Antibody Fv variants against the ABC transporter ATPase CcmA

The binder covers a patch of strands and loops toward the N-terminus of CcmA, where many acidic side chains lie among a few hydrophobic and basic ones. This target, from Saccharospirillaceae, is the ATPase component of an ABC transporter involved in cytochrome c biogenesis.

Target sequence: MPELLKAADLFCERDERILFADLSFAVDQGEILHIQGANGAGKTTLLRRLVGLSWVVEGNVTWHAPVADGDALDGNRFWYLAHRPAVTLLQTPLENLAFAMALHNQVLAPEALWQALSTVGLRGYEDVPAHSLSAGQQRRVSLARLYLDLPEVRLWLLDEPFTALDASAVNQLEQRIVSFAEQGGTVIMTSHHGLHHAAVRPLHIGAPL

Starting Fv: VH: QVQLQESGPGLVKPSETLSLTCTVSGFPVDEYKWHWVRQAPGKGLEWLGVIGPGGKTEYNTPFTSRLTISVDTSKNQFSLKLSSVTAADTAVYYCARQKGSDFDHWGQGTLVTVSS VL: EIVLTQSPDFQSVTPKEKVTITCRASQSVRFRLHWYQQKPDQSPKLLIKHGYLLESGIPSRFSGSGSGTDFTLTINSLEAEDAATYYCQQTLEYPWTFGQGTKLEIK

Predicted complex (target, then binder):
């Protein structure tokens, strides 16, 4: 598969110590990169550098077609789900999902949005403000975008996406991640939960305990 | 593994151009930053300049008018040209690979003598 | 331009002794300081990167410490093969610079 990402000689310091140095790796299309390491090893910091949201990590990051716009990521070609995903609490799940779609210059029929919300277990909650939902339900609002059919989105960057999910939801998300990669999508994720698939590649950062 | 080898004439006349080539094996030359460093006999190390991906260069201030570093991806080589040389340019010339910001691989060095 | 001043310039040492070499930068270089060993008629060899990270394959008797402006290279229990000239290098900003060198000789 063609290379999607090349990272070379990444270096990060925090609090007068080095989190990682000389970190180099590549990711091909269709791979699932599992970033591993202890809490505080810099996993979230690395993801934010790859997305282009943080520059405290030094070194070179080069993205390639189809997700690149010049040297950077094309905002219409990827999802980034941070550790605490943004959910607009005054909006309904349907409105939150439609807003995320608008930011990617897409408008889908309400039926597609309803189906994605049903898939993540929010059937019957599509029309209530998100502040009325439990924390677990609010997280599922942010995850619903992963179940939309968006051929332009070829890359997922997921920071601890399994957090606060029950076993059924974890299994469902695993199957969706695997299916996305089997269809040529690329996933870069942090997780304490292991994922079993031939396309999974581990990347360890930081010192072993 | 990465290996670096300097080559070029060991003797150059004053006012002429010193020309050296570093042949890289083990990694594509367009994936890293590559440096030239020199050492006059009995003296310390002096950084000359760097070339990186896309042909981007940076030169040490005294050399900006005389130094050219270039890359040839088809031969996996990068080169140094230093014009208008004098006896003060007599030195061992090293090529080096930048990994992160340190030089983890160095060539063996080649002595270039500028003799009038 | 960042000036690196090493101390001492020369040191004559007995095998098995602990040796300390310092490097002082004219302004902070954070962790962008590296140590190299150069034996006679050889190219430099990387020992320590980023102030304190030991390069793969380098004996554990070598260690580094410091950040910012004051850095130390330590050789615990010197061996005869450690007779060489040692250089620090800063790589925070161009032009990249080296210290003037510290030559270690065996008594």
């Amino acid at each position: 598969m063609p290379e999607l990402l090349k990272a070379a000689d990444l270096f990060c310091e925090r609090d007068e110590r080095i989190l990682f140095a000389d970190l180099s790796f590549a990711v091909d299309q269709g791979e699932i990169l599992h970033i591993q390491g202890a809490n505080g090893a810099g996993k979230t910091t690395l993801l934010r550098r790859l997305v282009g949201l943080s520059w405290v990590v030094e070194g070179n990051v080069t993205w390639h077609a189809p997700v690149a716009d010049g040297d950077a990521l094309d905002g219409n070609r990827f999802w980034y789900l941070a550790h605490r995903p943004a959910v607009t609490l005054l909006q309904t799940p349907l409105e939150n999902l439609a807003f995320a779609m608008a930011l990617h210059n897409q408008v889908l029929a309400p039926e597609a949005l309803w189906q994605a919300l049903s898939t993540v277990g929010l059937r019957g909650y599509e029309d209530v403000p998100a502040h009325s939902l439990s924390a677990g339900q609010q997280r599922r609002v942010s995850l619903a975008r992963l179940y939309l059919d968006l051929p332009e989105v070829r890359l997922w960057l997921l920071d601890e996406p399994f957090t606060a999910l029950d076993a059924s939801a974890v299994n469902q998300l695993e199957q969706r991640i695997v299916s996305f990669a089997e269809q040529g999508g690329t996933v870069i994720m942090t997780s304490h939960h292991g994922l079993h698939h031939a396309a999974v590649r581990p990347l360890h950062i930081g010192a072993p305990l | 593994q990465v290996q670096l080898q300097e080559s070029g004439p060991g003797l150059v006349k004053p006012s002429e151009t010193l020309s050296l080539t570093c042949t890289v094996s083990g990694f594509p030359v367009d994936e890293y930053k590559w440096h030239w460093v020199r050492q006059a006999p009995g003296k310390g190390l002096e950084w000359l300049g760097v070339i990186g991906p896309g042909g981007k260069t940076e030169y040490n201030t005294p050399f900006t008018s005389r130094l050219t570093i270039s890359v040839d991806t088809s031969k996996n080589q990068f080169s140094l040209k230093l014009s208008s040389v004098t006896a003060a340019d007599t030195a061992v010339y090293y090529c080096a690979r930048q990994k992160g910001s340190d030089f983890d691989h160095w060539g063996q060095g080649t002595l270039v003598t500028v003799s009038s | 331009e960042i000036v690196l001043t090493q101390s001492p310039d020369f040191q004559s040492v007995t095998p098995k002794e602990k040796v300390t070499i310092t490097c002082r930068a004219s302004q902070s270089v954070r962790f962008r300081l590296h140590w190299y060993q150069q034996k006679p008629d050889q190219s430099p060899k990387l020992l320590i990167k980023h102030g304190y990270l030991l390069e793969s394959g380098i004996p554990s008797r070598f260690s580094g410490s410091g950040s910012g402006t004051d850095f130390t290279l330590t050789i615990n229990s010197l061996e005869a093969e450690d007779a060489a000239t040692y250089y620090c290098q800063q790589t925070l900003e161009y032009p990249w610079t080296f210290g003037q060198g510290t030559k270690l000789e065996i008594k």

All structures and binding effects here are computed with a model, not measured. HC and LC mark the binder's heavy and light chains, and residues without either prefix belong to the target. Numbering runs sequentially along each chain and follows no antibody scheme. Each candidate is compared with the current lead, initially the starting Fv.

1. When HC E31→Q + LC F31→I + LC L53→N is introduced, the predicted complex is weaker. The mutations remove a charge from CDR-H1, an aromatic ring from CDR-L1 and a hydrophobic side chain from CDR-L2. Neither this candidate nor the starting Fv is placed reliably on the target, so contacts cannot explain the result.

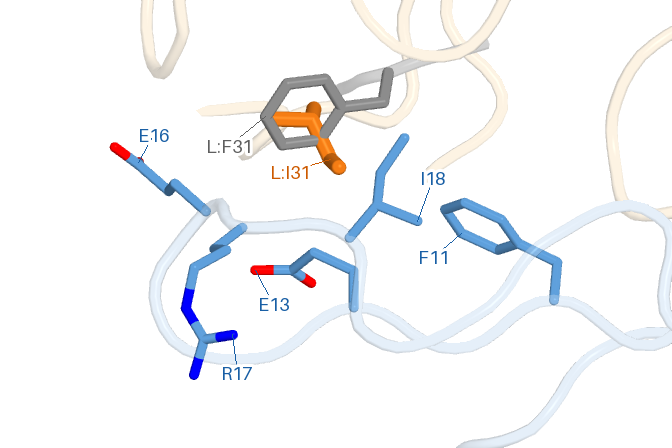
LC F31→I near target F11, E13, E16, R17 and I18, with the old side chain gray, the new one orange and target residues blue. Only one of the repeated predictions is pictured each time, with dashes for its possible hydrogen bonds; only those that persist from model to model count as bonds in the text.

2. With HC G100→Y, the binder is expected to grip the target worse. A bulky ring replaces a flexible glycine in CDR-H3 and may crowd or restrict the loop, though there is no dependable pose to check this against.

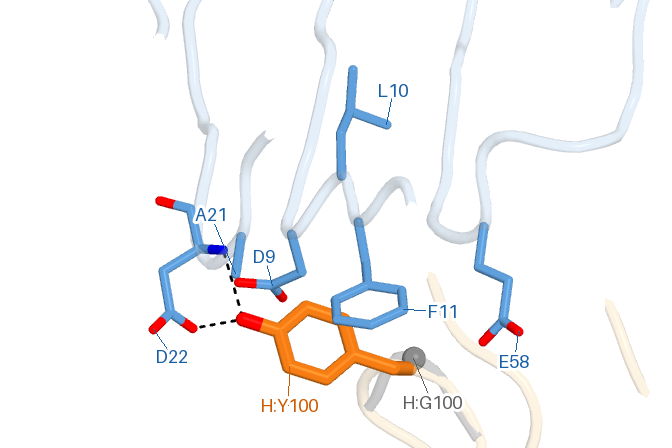
HC G100→Y near target D9, F11, D22 and E58, with the old binder laid onto the new pose.

3. If HC G100→R is made, predicted binding is compromised. A positive charge might seem suited to an acidic surface, but the binding mode stays uncertain. Arginine and tyrosine together suggest that this CDR-H3 position disfavors large side chains.

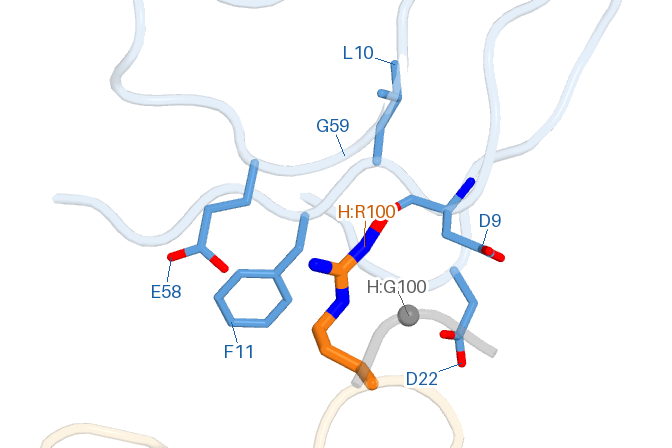
HC G100→R near target D9, F11, D22 and E58.

4. The HC K99→R + LC R30→H + LC F31→Y candidate's affinity is estimated to be lower than the current lead's. CDR-H3 keeps its charge, while CDR-L1 largely loses one and gains a hydroxyl. Without a settled pose, no single mutation can be blamed.

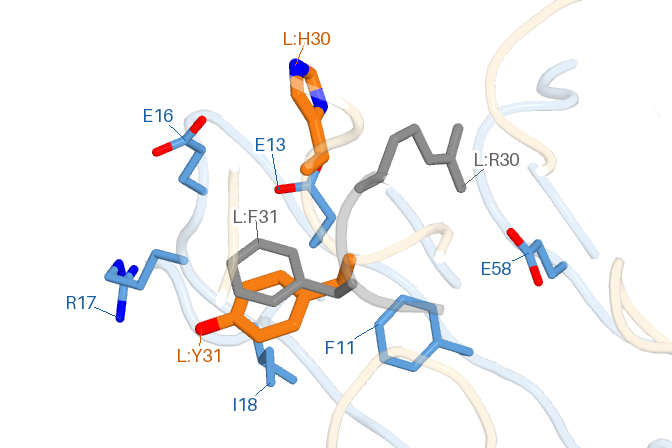
LC R30→H + LC F31→Y near target E13, E16, I18 and E58.

5. The next candidate is HC D102→K; binding rises, per the model. The Fv now takes a well-defined pose in which the new CDR-H3 lysine forms a salt bridge with target D22. Offering that carboxylate an opposite charge plausibly helps anchor this version of the binder. The candidate becomes the current lead.

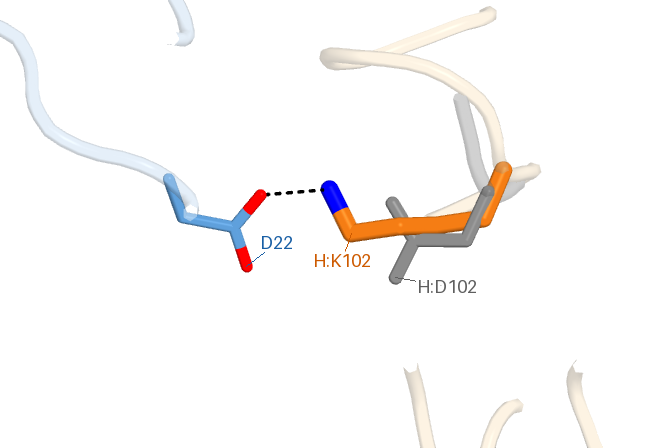
HC D102→K beside target D22.

6. When LC F31→D is introduced, the modelled complex is far weaker. In the lead, this CDR-L1 phenylalanine rests against target E13, E16, R17 and I18; with aspartate, the pose becomes uncertain. The mutation probably both removes a broad packing surface and brings a negative charge close to the glutamates.

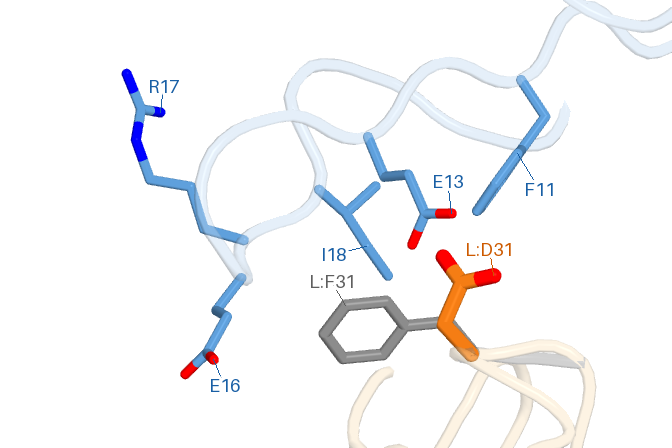
LC F31→D near target E13, E16, R17 and I18, with the variant laid onto the earlier design's pose.

7. With HC K102→Y + LC R30→K + LC Y52→W, the binder is predicted to grip far worse and has no clear placement. In the lead, HC K102 pairs with target D22, and LC R30 with E13 and E58. LC Y52, in CDR-L2, lies against I18 and hydrogen-bonds to its backbone. Disturbing any of these could account for the loss.

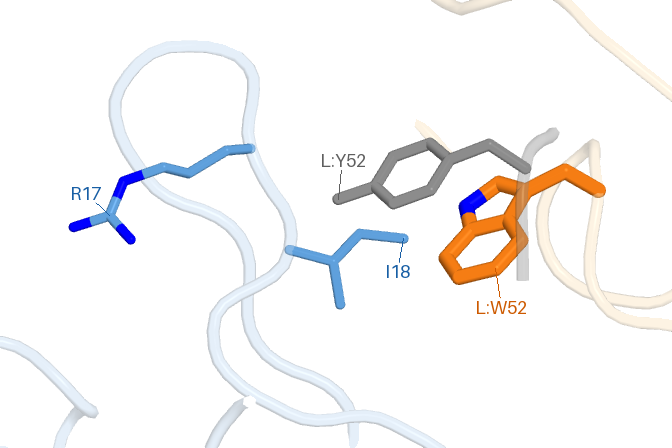
LC Y52→W beside target R17 and I18.

8. If LC L53→V is made, binding is expected to be severely compromised. The CDR-L2 leucine leans on target I18, whereas the valine variant finds no reliable pose. Valine is also hydrophobic, but it is shorter and branches nearer the backbone, so reach and shape seem to matter.

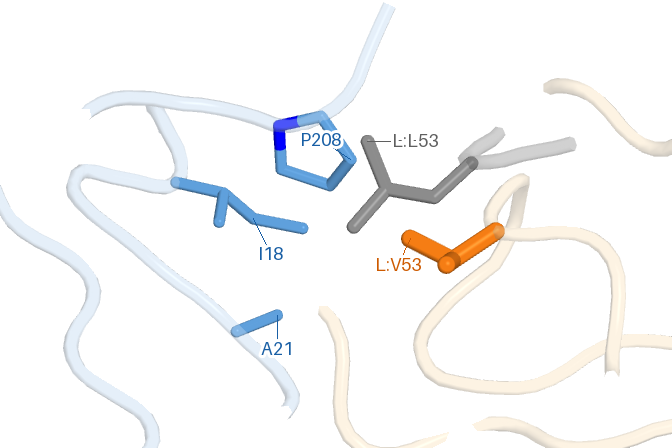
LC L53→V near target I18, A21 and P208.

9. The LC R30→N candidate's affinity is estimated to be far below the current lead's. The CDR-L1 arginine forms salt bridges with target E13 and E58, which a short, neutral amide cannot reproduce. That likely explains why the model no longer docks the Fv with confidence.

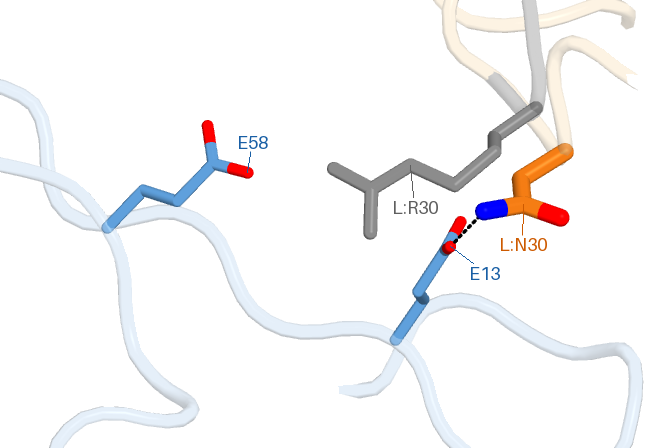
LC R30→N beside target E13 and E58.

10. Next comes HC E31→S + LC H50→L + LC Y52→F; binding drops sharply, per the model, and the pose is unresolved. HC E31 has no consistent partner in the lead, so suspicion falls on CDR-L2. There, leucine replaces the LC H50 ring that sits against target F11 and I18, and phenylalanine lacks the hydroxyl that probably links LC Y52 to the I18 backbone. Their effects are not separated.

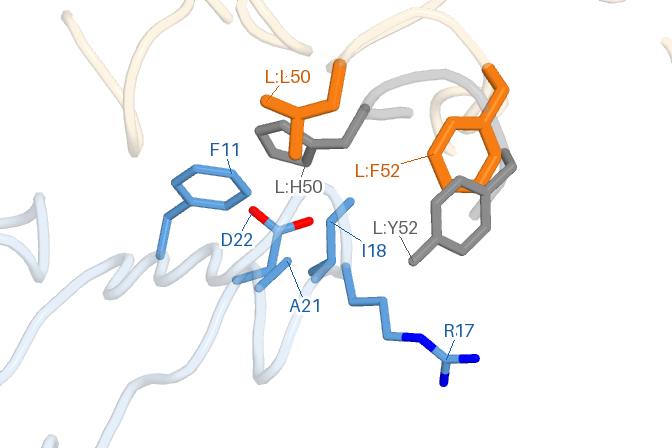
LC H50→L + LC Y52→F near target F11, R17 and I18.

11. When HC K99→Y + LC Y52→W is introduced, the computed complex is much weaker and its geometry uncertain. In the lead, HC K99 only grazes target D9, while LC Y52 engages I18. Both candidates carrying this tryptophan fare badly, which hints that it is too bulky, but neither tests it alone.

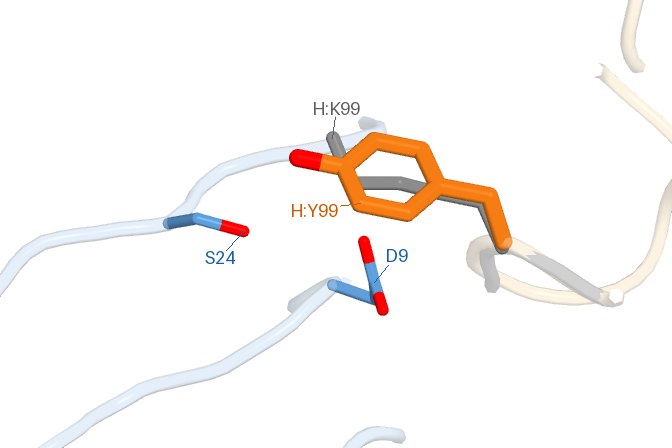
HC K99→Y near target D9 and S24, with the variant laid onto the earlier design's pose.

12. With LC L53→D, the predicted grip is far worse and no dependable pose remains. A carboxylate replaces the leucine that touches target I18. Aspartate is short, like valine, and is probably also costly to strip of water beside a hydrophobic side chain.

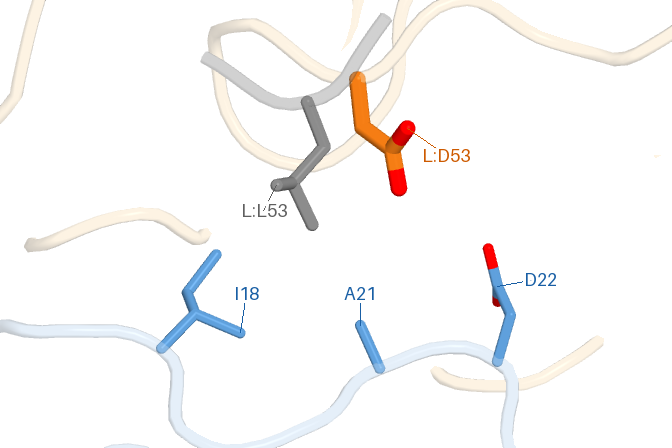
LC L53→D near target I18, A21 and D22.

13. If HC G100→N + LC R30→Y + LC F31→T is made, modelled binding suffers heavily and the placement becomes unclear. HC G100 merely brushes target D9 in the lead. The CDR-L1 mutations are likelier causes, since they remove both the charge paired with E13 and E58 and the ring lying across E13, E16, R17 and I18.

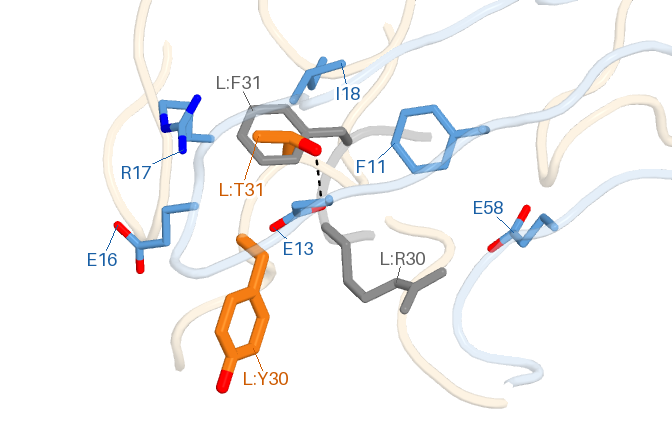
LC R30→Y + LC F31→T near target E13, E16, R17, I18 and E58.

14. The LC K49→Y + LC Y52→I candidate's affinity is estimated to be higher than the current lead's. In the framework, LC Y49 replaces a salt bridge to target D22 with a hydrogen bond and packing. LC I52 keeps contact with I18 but gives up the backbone hydrogen bond, which appears dispensable in this combination. Elsewhere, LC R32 gains a salt bridge with E13, and LC H50 loses touch with I18. Either mutation could drive the gain, and both pass into the new lead.

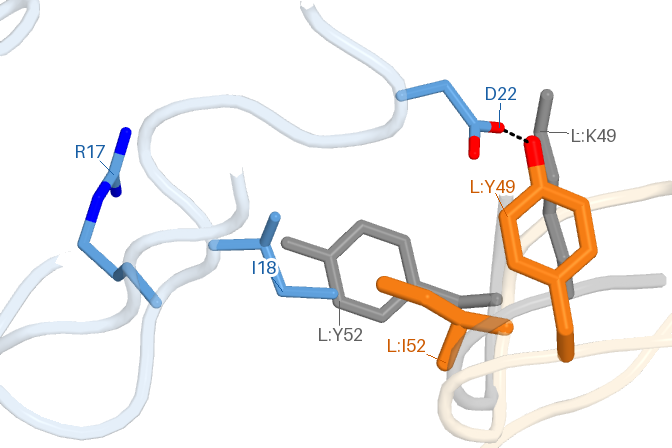
LC K49→Y + LC Y52→I near target R17, I18 and D22.

15. The next candidate is LC R32→L + LC Y49→F + LC L53→I; binding falls steeply, per the model, leaving no trustworthy pose. In the lead, LC R32 of CDR-L1 lies against target F11 and forms salt bridges with E13 and E58. The mutations remove that charge, delete the hydroxyl available to D22 and reshape the contact with I18. Each is a plausible cost.

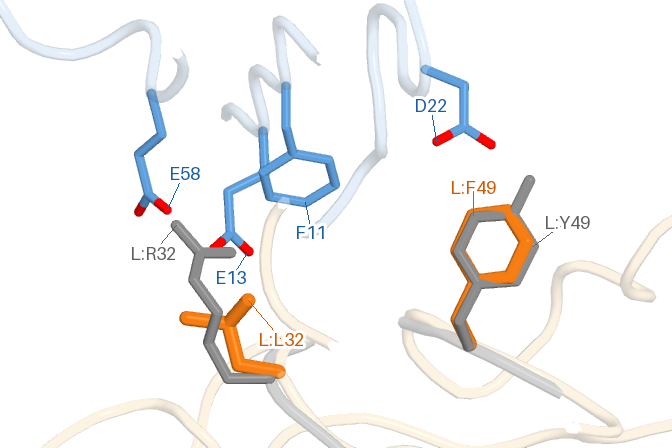
LC R32→L + LC Y49→F near target F11, E13, D22 and E58, with the variant laid onto the earlier design's pose.

16. When HC G100→S + HC K102→D + LC Y49→K is introduced, the predicted complex is far tighter. HC S100 hydrogen-bonds to the backbone of target D9, which glycine hardly reaches. The other mutations restore starting residues: HC D102 has no steady partner, and LC K49 takes over the salt bridge to D22. The pose shifts, so that HC E31 pairs with K6 and touches T62, HC Y32 meets N60, and HC K99 loses a salt bridge with D9. Serine may fit where larger residues do not, though its contribution is not isolated. This candidate becomes the current lead.

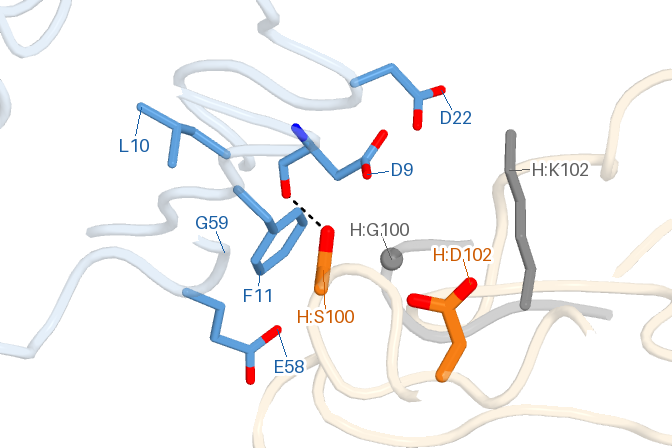
HC G100→S + HC K102→D near target D9, F11, D22 and E58.

17. With HC K99→Y + LC F31→R + LC R32→Y, the binder is expected to grip far worse. LC Y32 still contacts target F11 and E58, but lacks the arginine's salt bridges to E13 and E58 and its hydrogen bond to the V56 backbone. LC R31 gains a bond to the E16 backbone while losing the bond to E13 and the packing against R17. HC Y99 hydrogen-bonds to D9 but no longer to N60. Elsewhere, LC S67 gains a bond to E16, while HC S100 loses its bond to D9 and LC H50 its bond to E58. The new contacts apparently cannot offset the lost ones, and the lead stands.

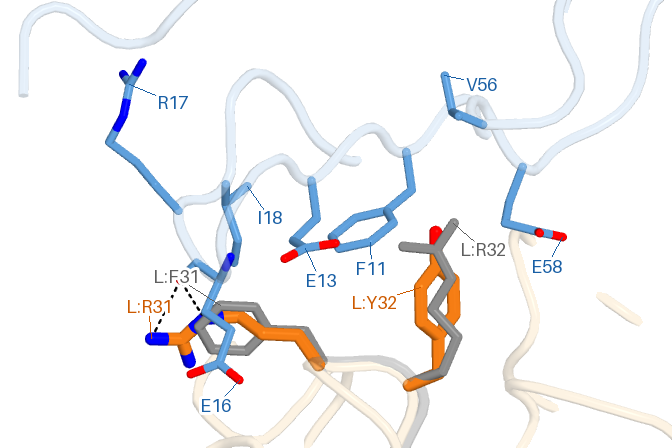
LC F31→R + LC R32→Y near target F11, E13, E16, I18 and E58.

The best design overall is candidate 16, which differs from the starting Fv by HC G100→S + LC Y52→I. It has a confidently modelled interface and is predicted to bind far better than the start.

Final Fv: VH: QVQLQESGPGLVKPSETLSLTCTVSGFPVDEYKWHWVRQAPGKGLEWLGVIGPGGKTEYNTPFTSRLTISVDTSKNQFSLKLSSVTAADTAVYYCARQKSSDFDHWGQGTLVTVSS VL: EIVLTQSPDFQSVTPKEKVTITCRASQSVRFRLHWYQQKPDQSPKLLIKHGILLESGIPSRFSGSGSGTDFTLTINSLEAEDAATYYCQQTLEYPWTFGQGTKLEIK

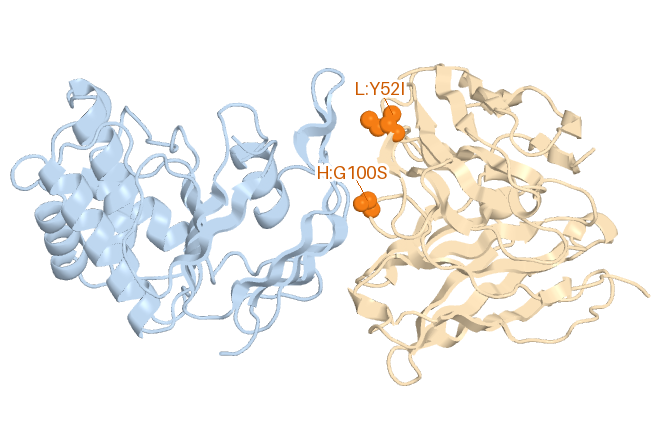
The whole final complex, with the target pale blue, the binder pale orange and side chains that differ from the start as orange spheres.

The predictions favor a binder that meets this target's carboxylates with positive charge and covers its hydrophobic side chains closely. In CDR-L1, that means arginines at LC 30 and LC 32 facing the E13 and E58 patch, with phenylalanine at LC 31 between them. In CDR-L2, LC H50 contacts F11 and E58, while aliphatic LC I52 and LC L53 cover I18. Target D22 has a partner in every confidently placed lead, and LC K49 fills that role without a lysine at HC 102.

On the heavy chain, the favored design has a small, polar serine at HC 100 against the D9 backbone. Around it, HC K99 contacts D9 and N60, HC S101 bonds to E58 and HC Y32 rests on N60, while HC E31 and HC K56 pair with K6 and D71 respectively. Single mutations give the clearest evidence of what the predictions disfavor: a short, neutral residue at LC 30, aspartate at LC 31, a shorter or acidic residue at LC 53, and a large side chain at HC 100.